# Nanobody variants against a Bradyrhizobium DUF6894 domain-containing protein

Target, the DUF6894 domain-containing protein: MPKFYFNICSGDRLNDRDELGQELPDRRAAWEVATRYAGDCLRDLDGDLQPDDDWRLEVQTEDGARVLQISIRASLG

Starting nanobody, numbered sequentially along the chain: QLQLVESGGGLVQAGGSMRLSCAASRNIRPYSLGWHRQAPGKQRELVAKIISGLANYADSVKGRFTISRDNTKNTVYLQMNSLKVEDTAVYYCAAYHMRTNDMYWGQGTQVTVSS

Here is the predicted structure of the unmutated complex.
């Protein structure tokens, strides 16, 4: 099964490199994991996400190609 | 500052089981949590990591080790089953803040697997 790596980034910083990866059957499965995972992370950040932060979940294949990205940005009103 | 204190290590026979605990001094929810190990003369290696509900494992421990977390107790666990002599190492708890990448380490706990 192909491996997908779920990296957490902020701005141009790599905040958490996924060193282990997840074996998933295809990119659709990786997308489903990514959406659930990004939602869980946002919930668990619970006030630690700062306004104007460029928080992203980036998914890469084993060869380093980025296959999808989910970005979360907060702004004050 | 986040403080991490490991416990549960010791001597165990090959084929046995052991559970490590890592107690954190504050809320662990915004952190990626992991267990690393370092055998004598070797580089420290990541063996298991949990971020929110997603757990991942090094190939050398898949099917034998289980990482879990209890956010209400600010504690992360490593259940180690079917232990092998090559699992002998100092095991370290680590936490990385998901937004800032601030990194914190525990002091380590020795696990010794005898044949």

All structures and outcomes were computed rather than measured, with each effect on binding judged from how a predicted interface scored.

## 1. N56Q/Y57N

In the binder's CDR2, N56 rested against target L20, which the neighboring Y57 only grazed. The variant scored level with the starting design and was not kept. Q56 reached further, hydrogen bonding to target D18 and the G21 backbone, while N57 stayed peripheral. The added bonds brought no net advantage.

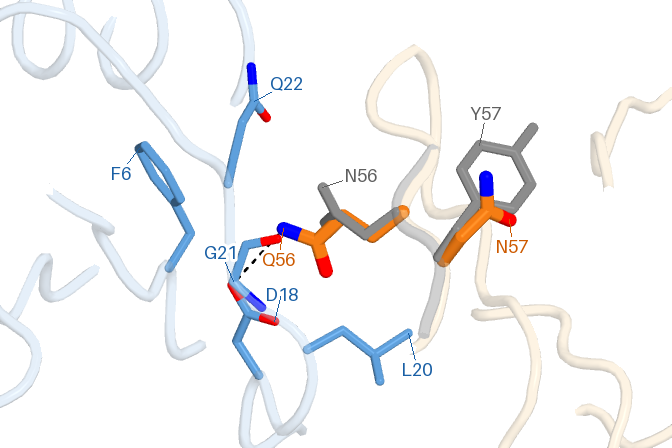
N56Q/Y57N near target F6, D18, L20, G21 and Q22, with old side chains gray, new ones orange and target residues blue. Each close-up shows one of several predicted models, with close polar atoms joined by dashes; the text counts only contacts that most of the models share.

## 2. S32P/N56D

Binder S32, in CDR1, hydrogen bonded to target D16, and N56 lay against target L20. The calculation strongly disfavored this pair of mutations and could not place the binder reliably. Proline removed a hydroxyl and constrained the backbone, while aspartate brought negative charge toward an acidic target loop. Either could have been responsible.

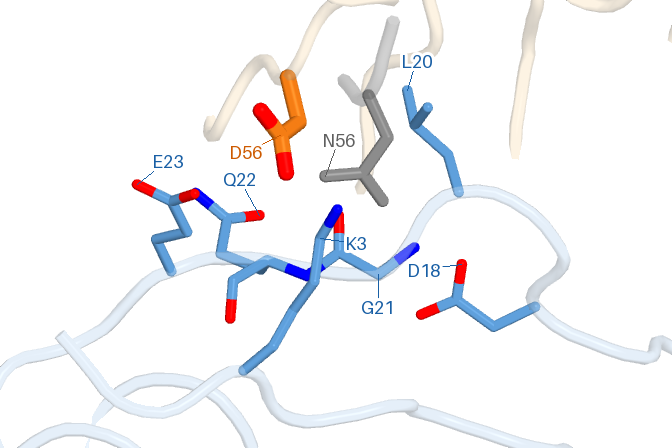
N56D beside target D18, L20, G21, Q22 and E23.

## 3. S52D/M98I

S52 in CDR2 touched D40 and hydrogen bonded to D44 on the target helix; M98 in CDR3 nestled among target I8, C41, D44 and L45. This variant scored far below the start. Its binding mode was uncertain, but aspartate may have repelled the helix's carboxylates, and branched isoleucine may have fitted less readily than flexible methionine.

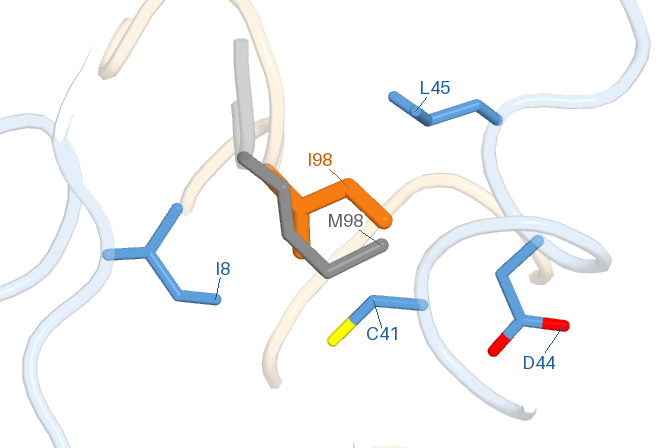
M98I among target I8, C41, D44 and L45.

## 4. S32D/L54Y

These mutations replaced the serine bonded to target D16 and the CDR2 leucine lying against target Y37. The result scored below the start, with no dependable placement of the binder. Repulsion between D32 and target D16 was a plausible cause, though the bulkier tyrosine could also have contributed.

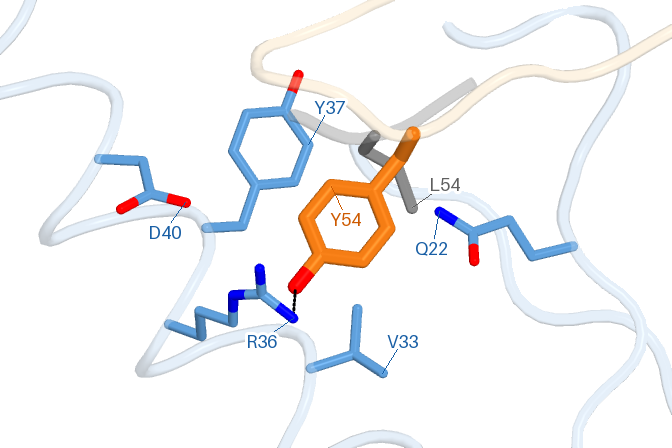
L54Y near target Q22, V33, R36, Y37 and D40.

## 5. A58I/T100Q

Both residues sat at the rim, A58 in CDR2 brushing target L20 and T100 in CDR3 brushing target R13 and N15. The calculation rated the variant about equal to the start, which was retained. Neither new side chain made more than a glancing contact, probably explaining the tolerance. Elsewhere, binder K49 gained a salt bridge to target E19, and binder D59 lost one to target K3.

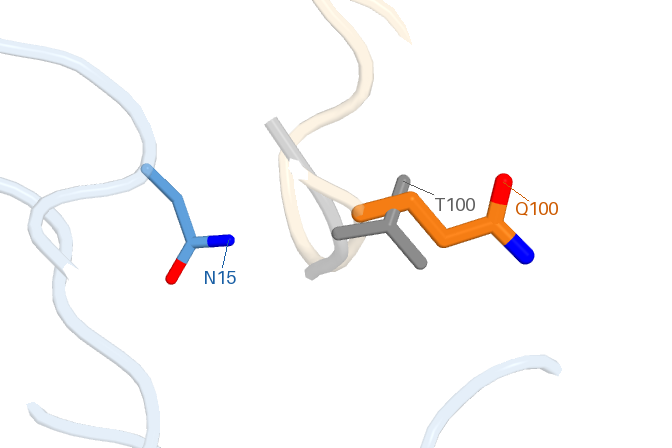
T100Q beside target N15.

## 6. N56Y

Binder N56, whose contact was target L20, was mutated alone. Tyrosine was disfavored relative to the start. Its ring spread across target D18, L20, G21 and Q22, but the salt bridge from binder D59 to target K3 disappeared. The larger side chain may have kept this loop from seating well, despite touching more of it.

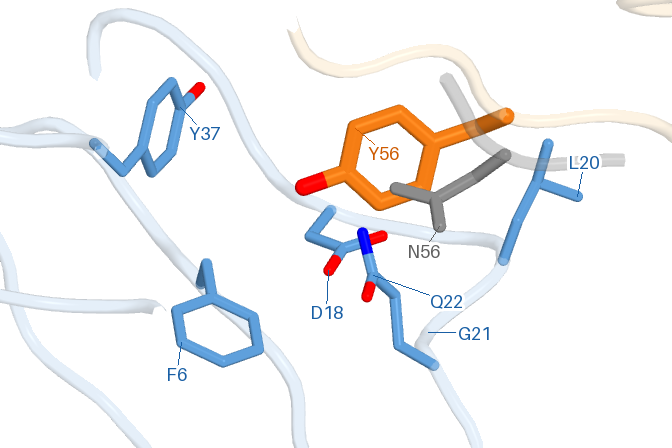
N56Y with target D18, L20, G21 and Q22.

## 7. S52I/N101Y

S52 supplied a hydrogen bond to target D44, and N101 in CDR3 leaned on target N15. Replacing both put the variant far below the start and left the complex too uncertain to read contacts from. Isoleucine could not preserve the serine's hydrogen bond, a possible cost that could not be separated from the effect of tyrosine.

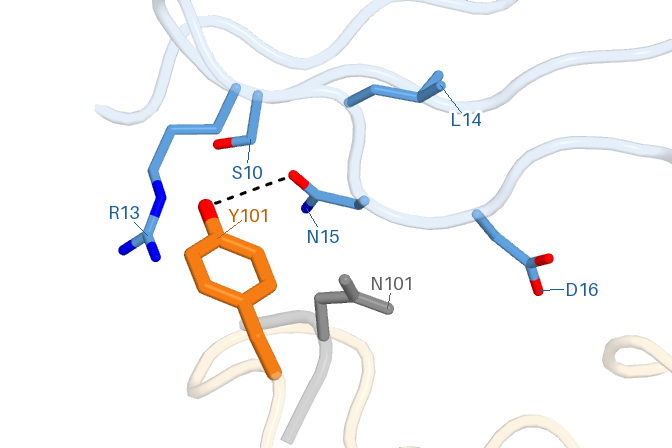
N101Y near target S10, R13, L14, N15 and D16.

## 8. N56S

The asparagine against target L20 was shortened to serine. This variant scored above the start and became the best design so far. S56 kept the L20 contact, while binder L54 and the A55 backbone now engaged target Q22. Binder K49 gained a salt bridge to target E19, although R99 lost its bridge to target D53. A smaller residue probably let CDR2 settle closer to the target loop.

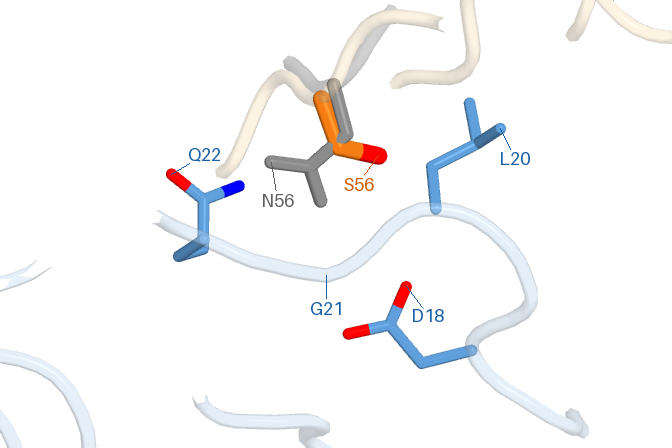
N56S beside target D18, L20, G21 and Q22.

## 9. R29Q/G53S

In the N56S design, R29 in CDR1 touched target D44 and formed a salt bridge with D46, while G53 in CDR2 scarcely reached target D40. The variant was neither favored nor disfavored, and was set aside. Q29 hydrogen bonded to target D44 and S53 to target D40, so new polar contacts may have offset the lost charge pair.

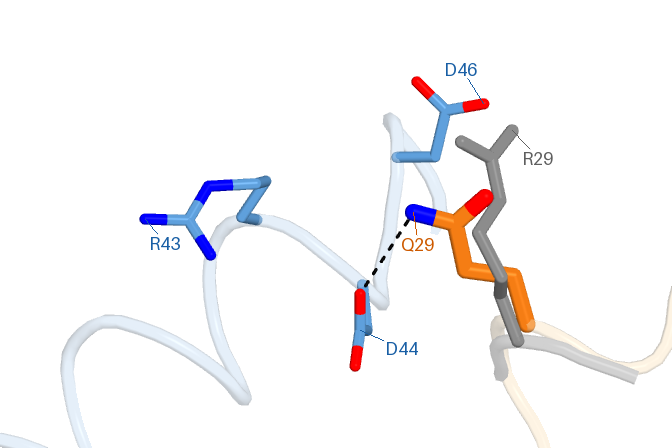
R29Q near target R43, D44 and D46.

## 10. S32K/L54H

S32 hydrogen bonded to target D16, and L54 sat among target F6, Q22 and Y37. The calculation favored the pair over the N56S design, and both mutations were carried forward. K32 formed a salt bridge with target D16 and a hydrogen bond to the N15 backbone. H54 stayed against target Y37 and hydrogen bonded to Q22. Charge complementarity may have helped, but neither mutation was tested alone.

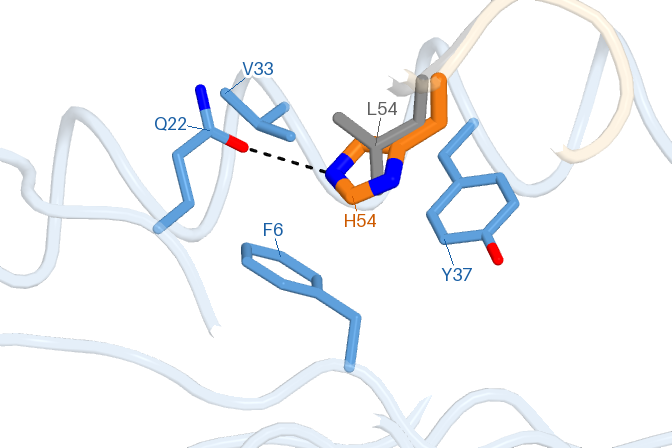
L54H among target F6, Q22, V33 and Y37.

## 11. I51V/Y57I

Within CDR2, I51 contacted target D16 and Y37, whereas Y57 only skimmed target L20. Scoring above the best design so far, this variant took its place. V51 kept the Y37 contact and I57 remained marginal, while binder K49 and S52 gained hydrogen bonds to the backbone of target R17 and D40, respectively. Trimming either side chain may have eased the fit of its neighbors.

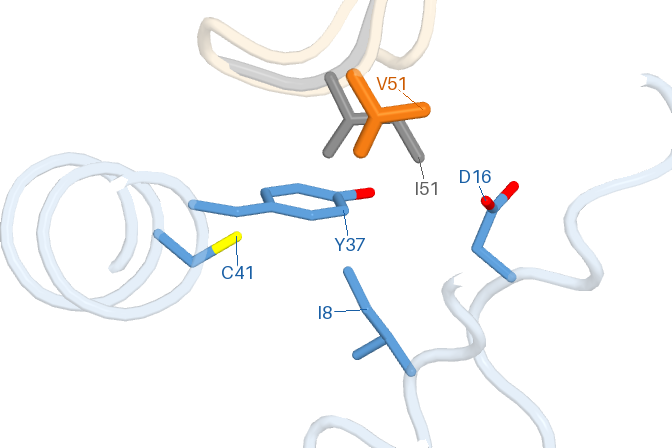
I51V near target I8, D16, Y37 and C41.

## 12. R29E/G53Y

R29 now formed a salt bridge with target D44, and G53 lay just within reach of target D40. The variant scored below the best design so far. E29 lost the bridge and nearly all contact with D44, while Y53 rested on D40. Reversing the charge beside an acidic helix was a likely penalty, though replacing glycine could also have strained CDR2.

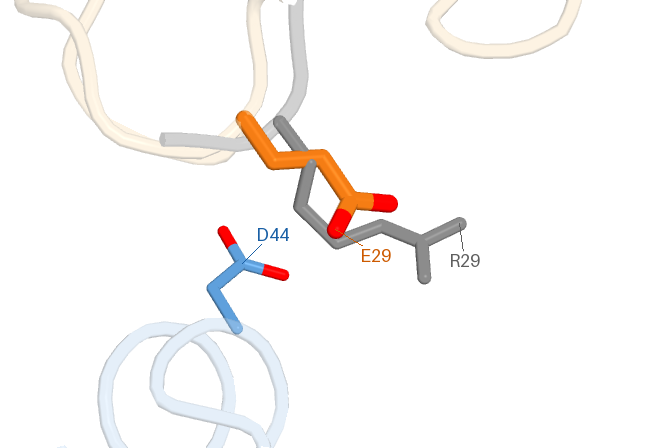
R29E beside target D44.

## 13. K32Q/S52R

K32 paired with target D16 and bonded to the N15 backbone; S52 hydrogen bonded to target D44 and the D40 backbone. This combination was strongly disfavored. Q32 held D16 through a hydrogen bond in place of the salt bridge, and R52 lay along target D40, C41 and D44 without either of serine's bonds. Despite its complementary charge, arginine formed no salt bridge, perhaps being too long for the site.

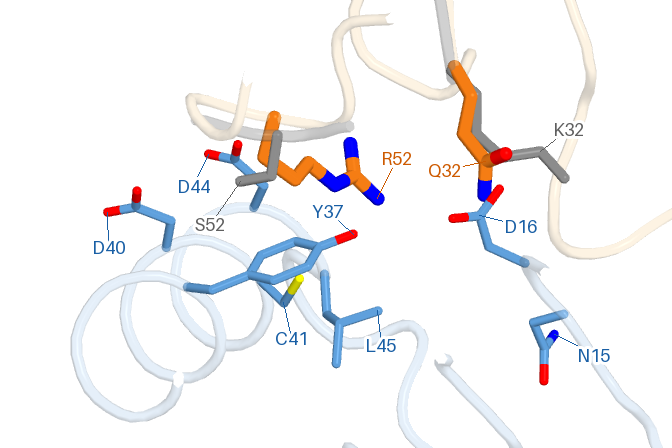
K32Q/S52R with target N15, D16, D40, C41 and D44.

## 14. S52F

Here the only residue changed was S52, with its hydrogen bonds to the target helix. Phenylalanine scored below the best design so far. The ring touched target C41 and D44 but could not replace those bonds, and binder R29 lost its close packing against D44. This single mutation suggested that the helix suited a small polar partner, consistent with the paired mutations at position 52.

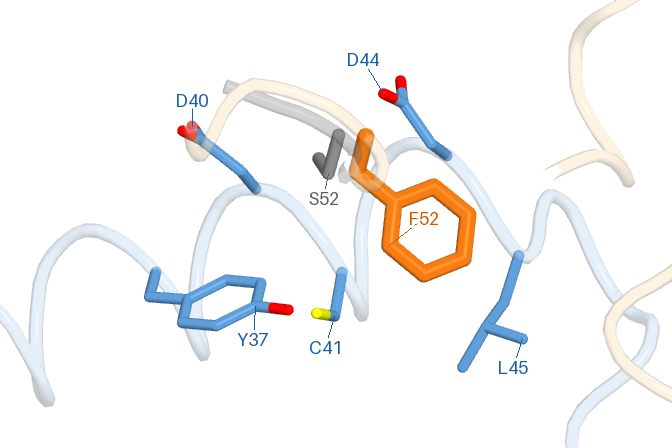
S52F against target Y37, D40, C41, D44 and L45.

## 15. K32S/H54L

This pair restored the starting residues in place of K32, which engaged target N15 and D16, and H54, which touched target F6 and Y37 and bonded to Q22. The calculation favored it, making it the best design so far. S32 hydrogen bonded to D16, and L54 fitted among F6, Q22 and Y37. Binder S56 and the A55 backbone gained bonds to target Q22, and framework R69 replaced R29 as the salt bridge partner of target D44.

The opposite swap had been favored in variant 10, before I51V/Y57I. The preference may therefore have depended on the surrounding residues, though the contacts did not clearly explain the reversal.

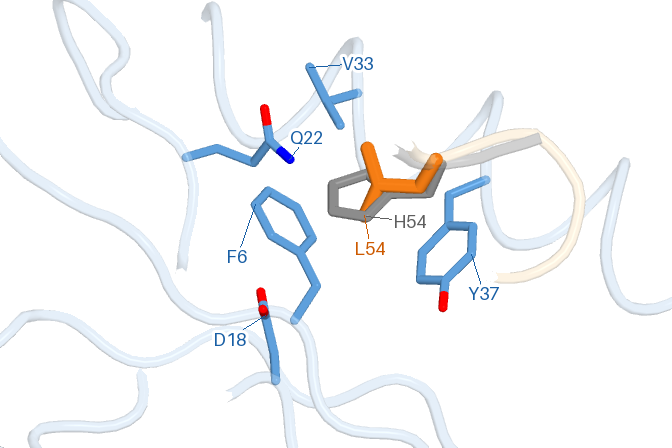
H54L among target F6, D18, Q22, V33 and Y37.

## 16. Y96L

Y96 in CDR3 made only faint contact with L14 and N15 on a target strand. Leucine scored on a par with the best design so far and was not adopted. L96 was similarly peripheral, near target N15 and D16, suggesting that the aromatic ring added little to the interface.

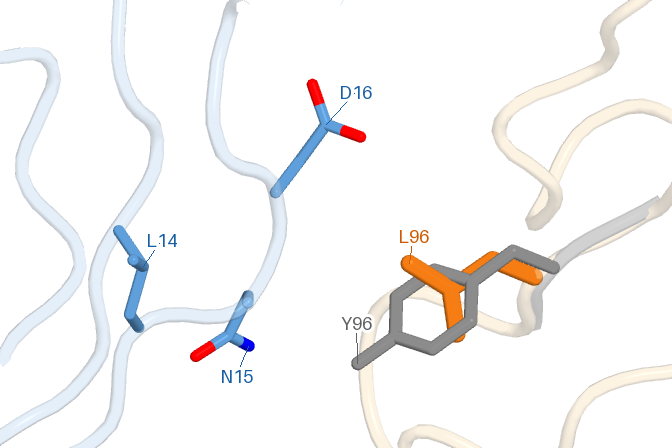
Y96L near target L14, N15 and D16.

## 17. A58I/Y96I

A58 bordered target L20, and Y96 bordered target L14 and N15. Together, the isoleucines were disfavored. I58 pressed against L20, I96 stayed marginal, and hydrogen bonds from binder S52 to the target D40 backbone and from S56 to target Q22 were lost. Since A58I and Y96L had each appeared in a neutral variant, branching close to the backbone at 96 may have mattered, but this was not isolated.

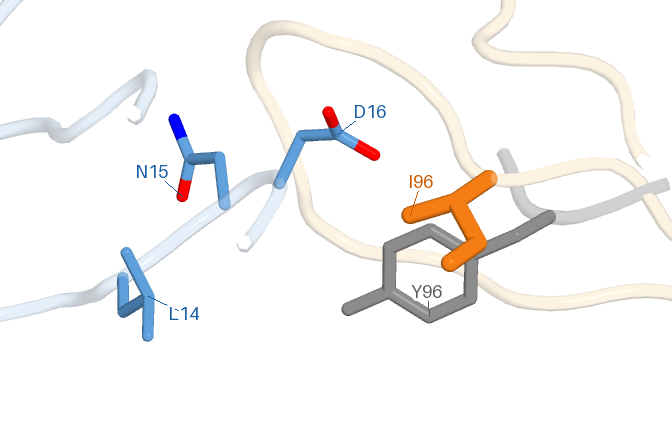
Y96I near target L14, N15 and D16.

## 18. K49R/R99H

K49 in CDR2 bridged target D16 and E19 and bonded to the R17 backbone. R99 in CDR3 paired with target D53 and bonded to the D48 backbone. The variant scored below the best design so far. R49 bridged target D16 and D18, giving up E19 and R17, while H99 hydrogen bonded to target S10 and the Q50 backbone but lacked the D53 salt bridge. Either change may have weakened the charge match.

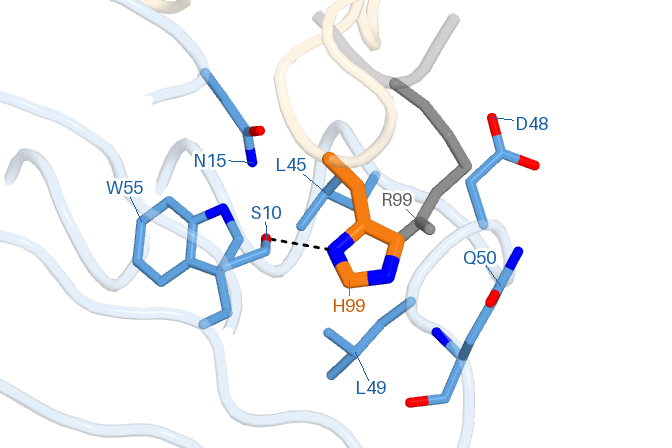
R99H with target S10, N15, D48, L49 and Q50.

## The resulting design and what the predictions favor

Variant 15 was the overall best and scored far above the start, from which it differed by I51V/N56S/Y57I.

Final nanobody: QLQLVESGGGLVQAGGSMRLSCAASRNIRPYSLGWHRQAPGKQRELVAKIVSGLASIADSVKGRFTISRDNTKNTVYLQMNSLKVEDTAVYYCAAYHMRTNDMYWGQGTQVTVSS

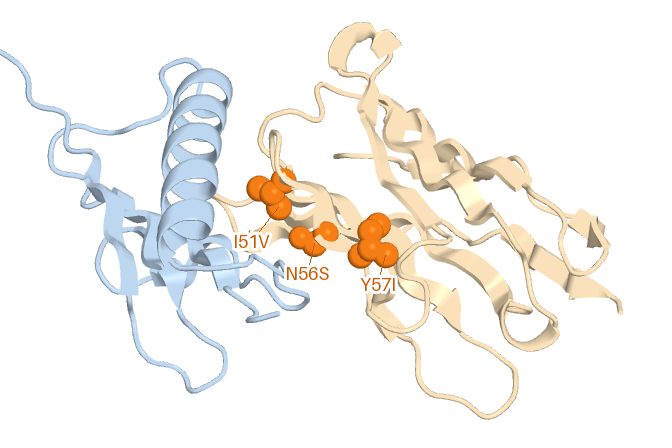
The final complex, with the target pale blue, the binder pale orange and side chains that differ from the start as orange spheres.

The predictions favor a compact CDR2 that offers hydrogen bonds to this acidic target. The clearest evidence supports serine at binder position 52, against target D40 and D44, and at 56, beside target L20 and Q22. Modest hydrophobic residues at binder 51 and 54 cover target Y37, with histidine also accommodated at 54.

Around this core, the modelled interface relies on binder K49 facing target D16 and E19, serine or lysine at 32 facing target D16, and R99 facing target D53. These residues and binder M98 appear worth keeping, although they were changed only in pairs. Rim positions 57 and 100 appear more permissive.

The predictions argue against aromatic bulk at 52 or 56 and, less directly, against acidic residues at 29, 32, 52 or 56. Extra contacts alone did not reliably improve predicted binding, and all the lasting mutations made side chains smaller.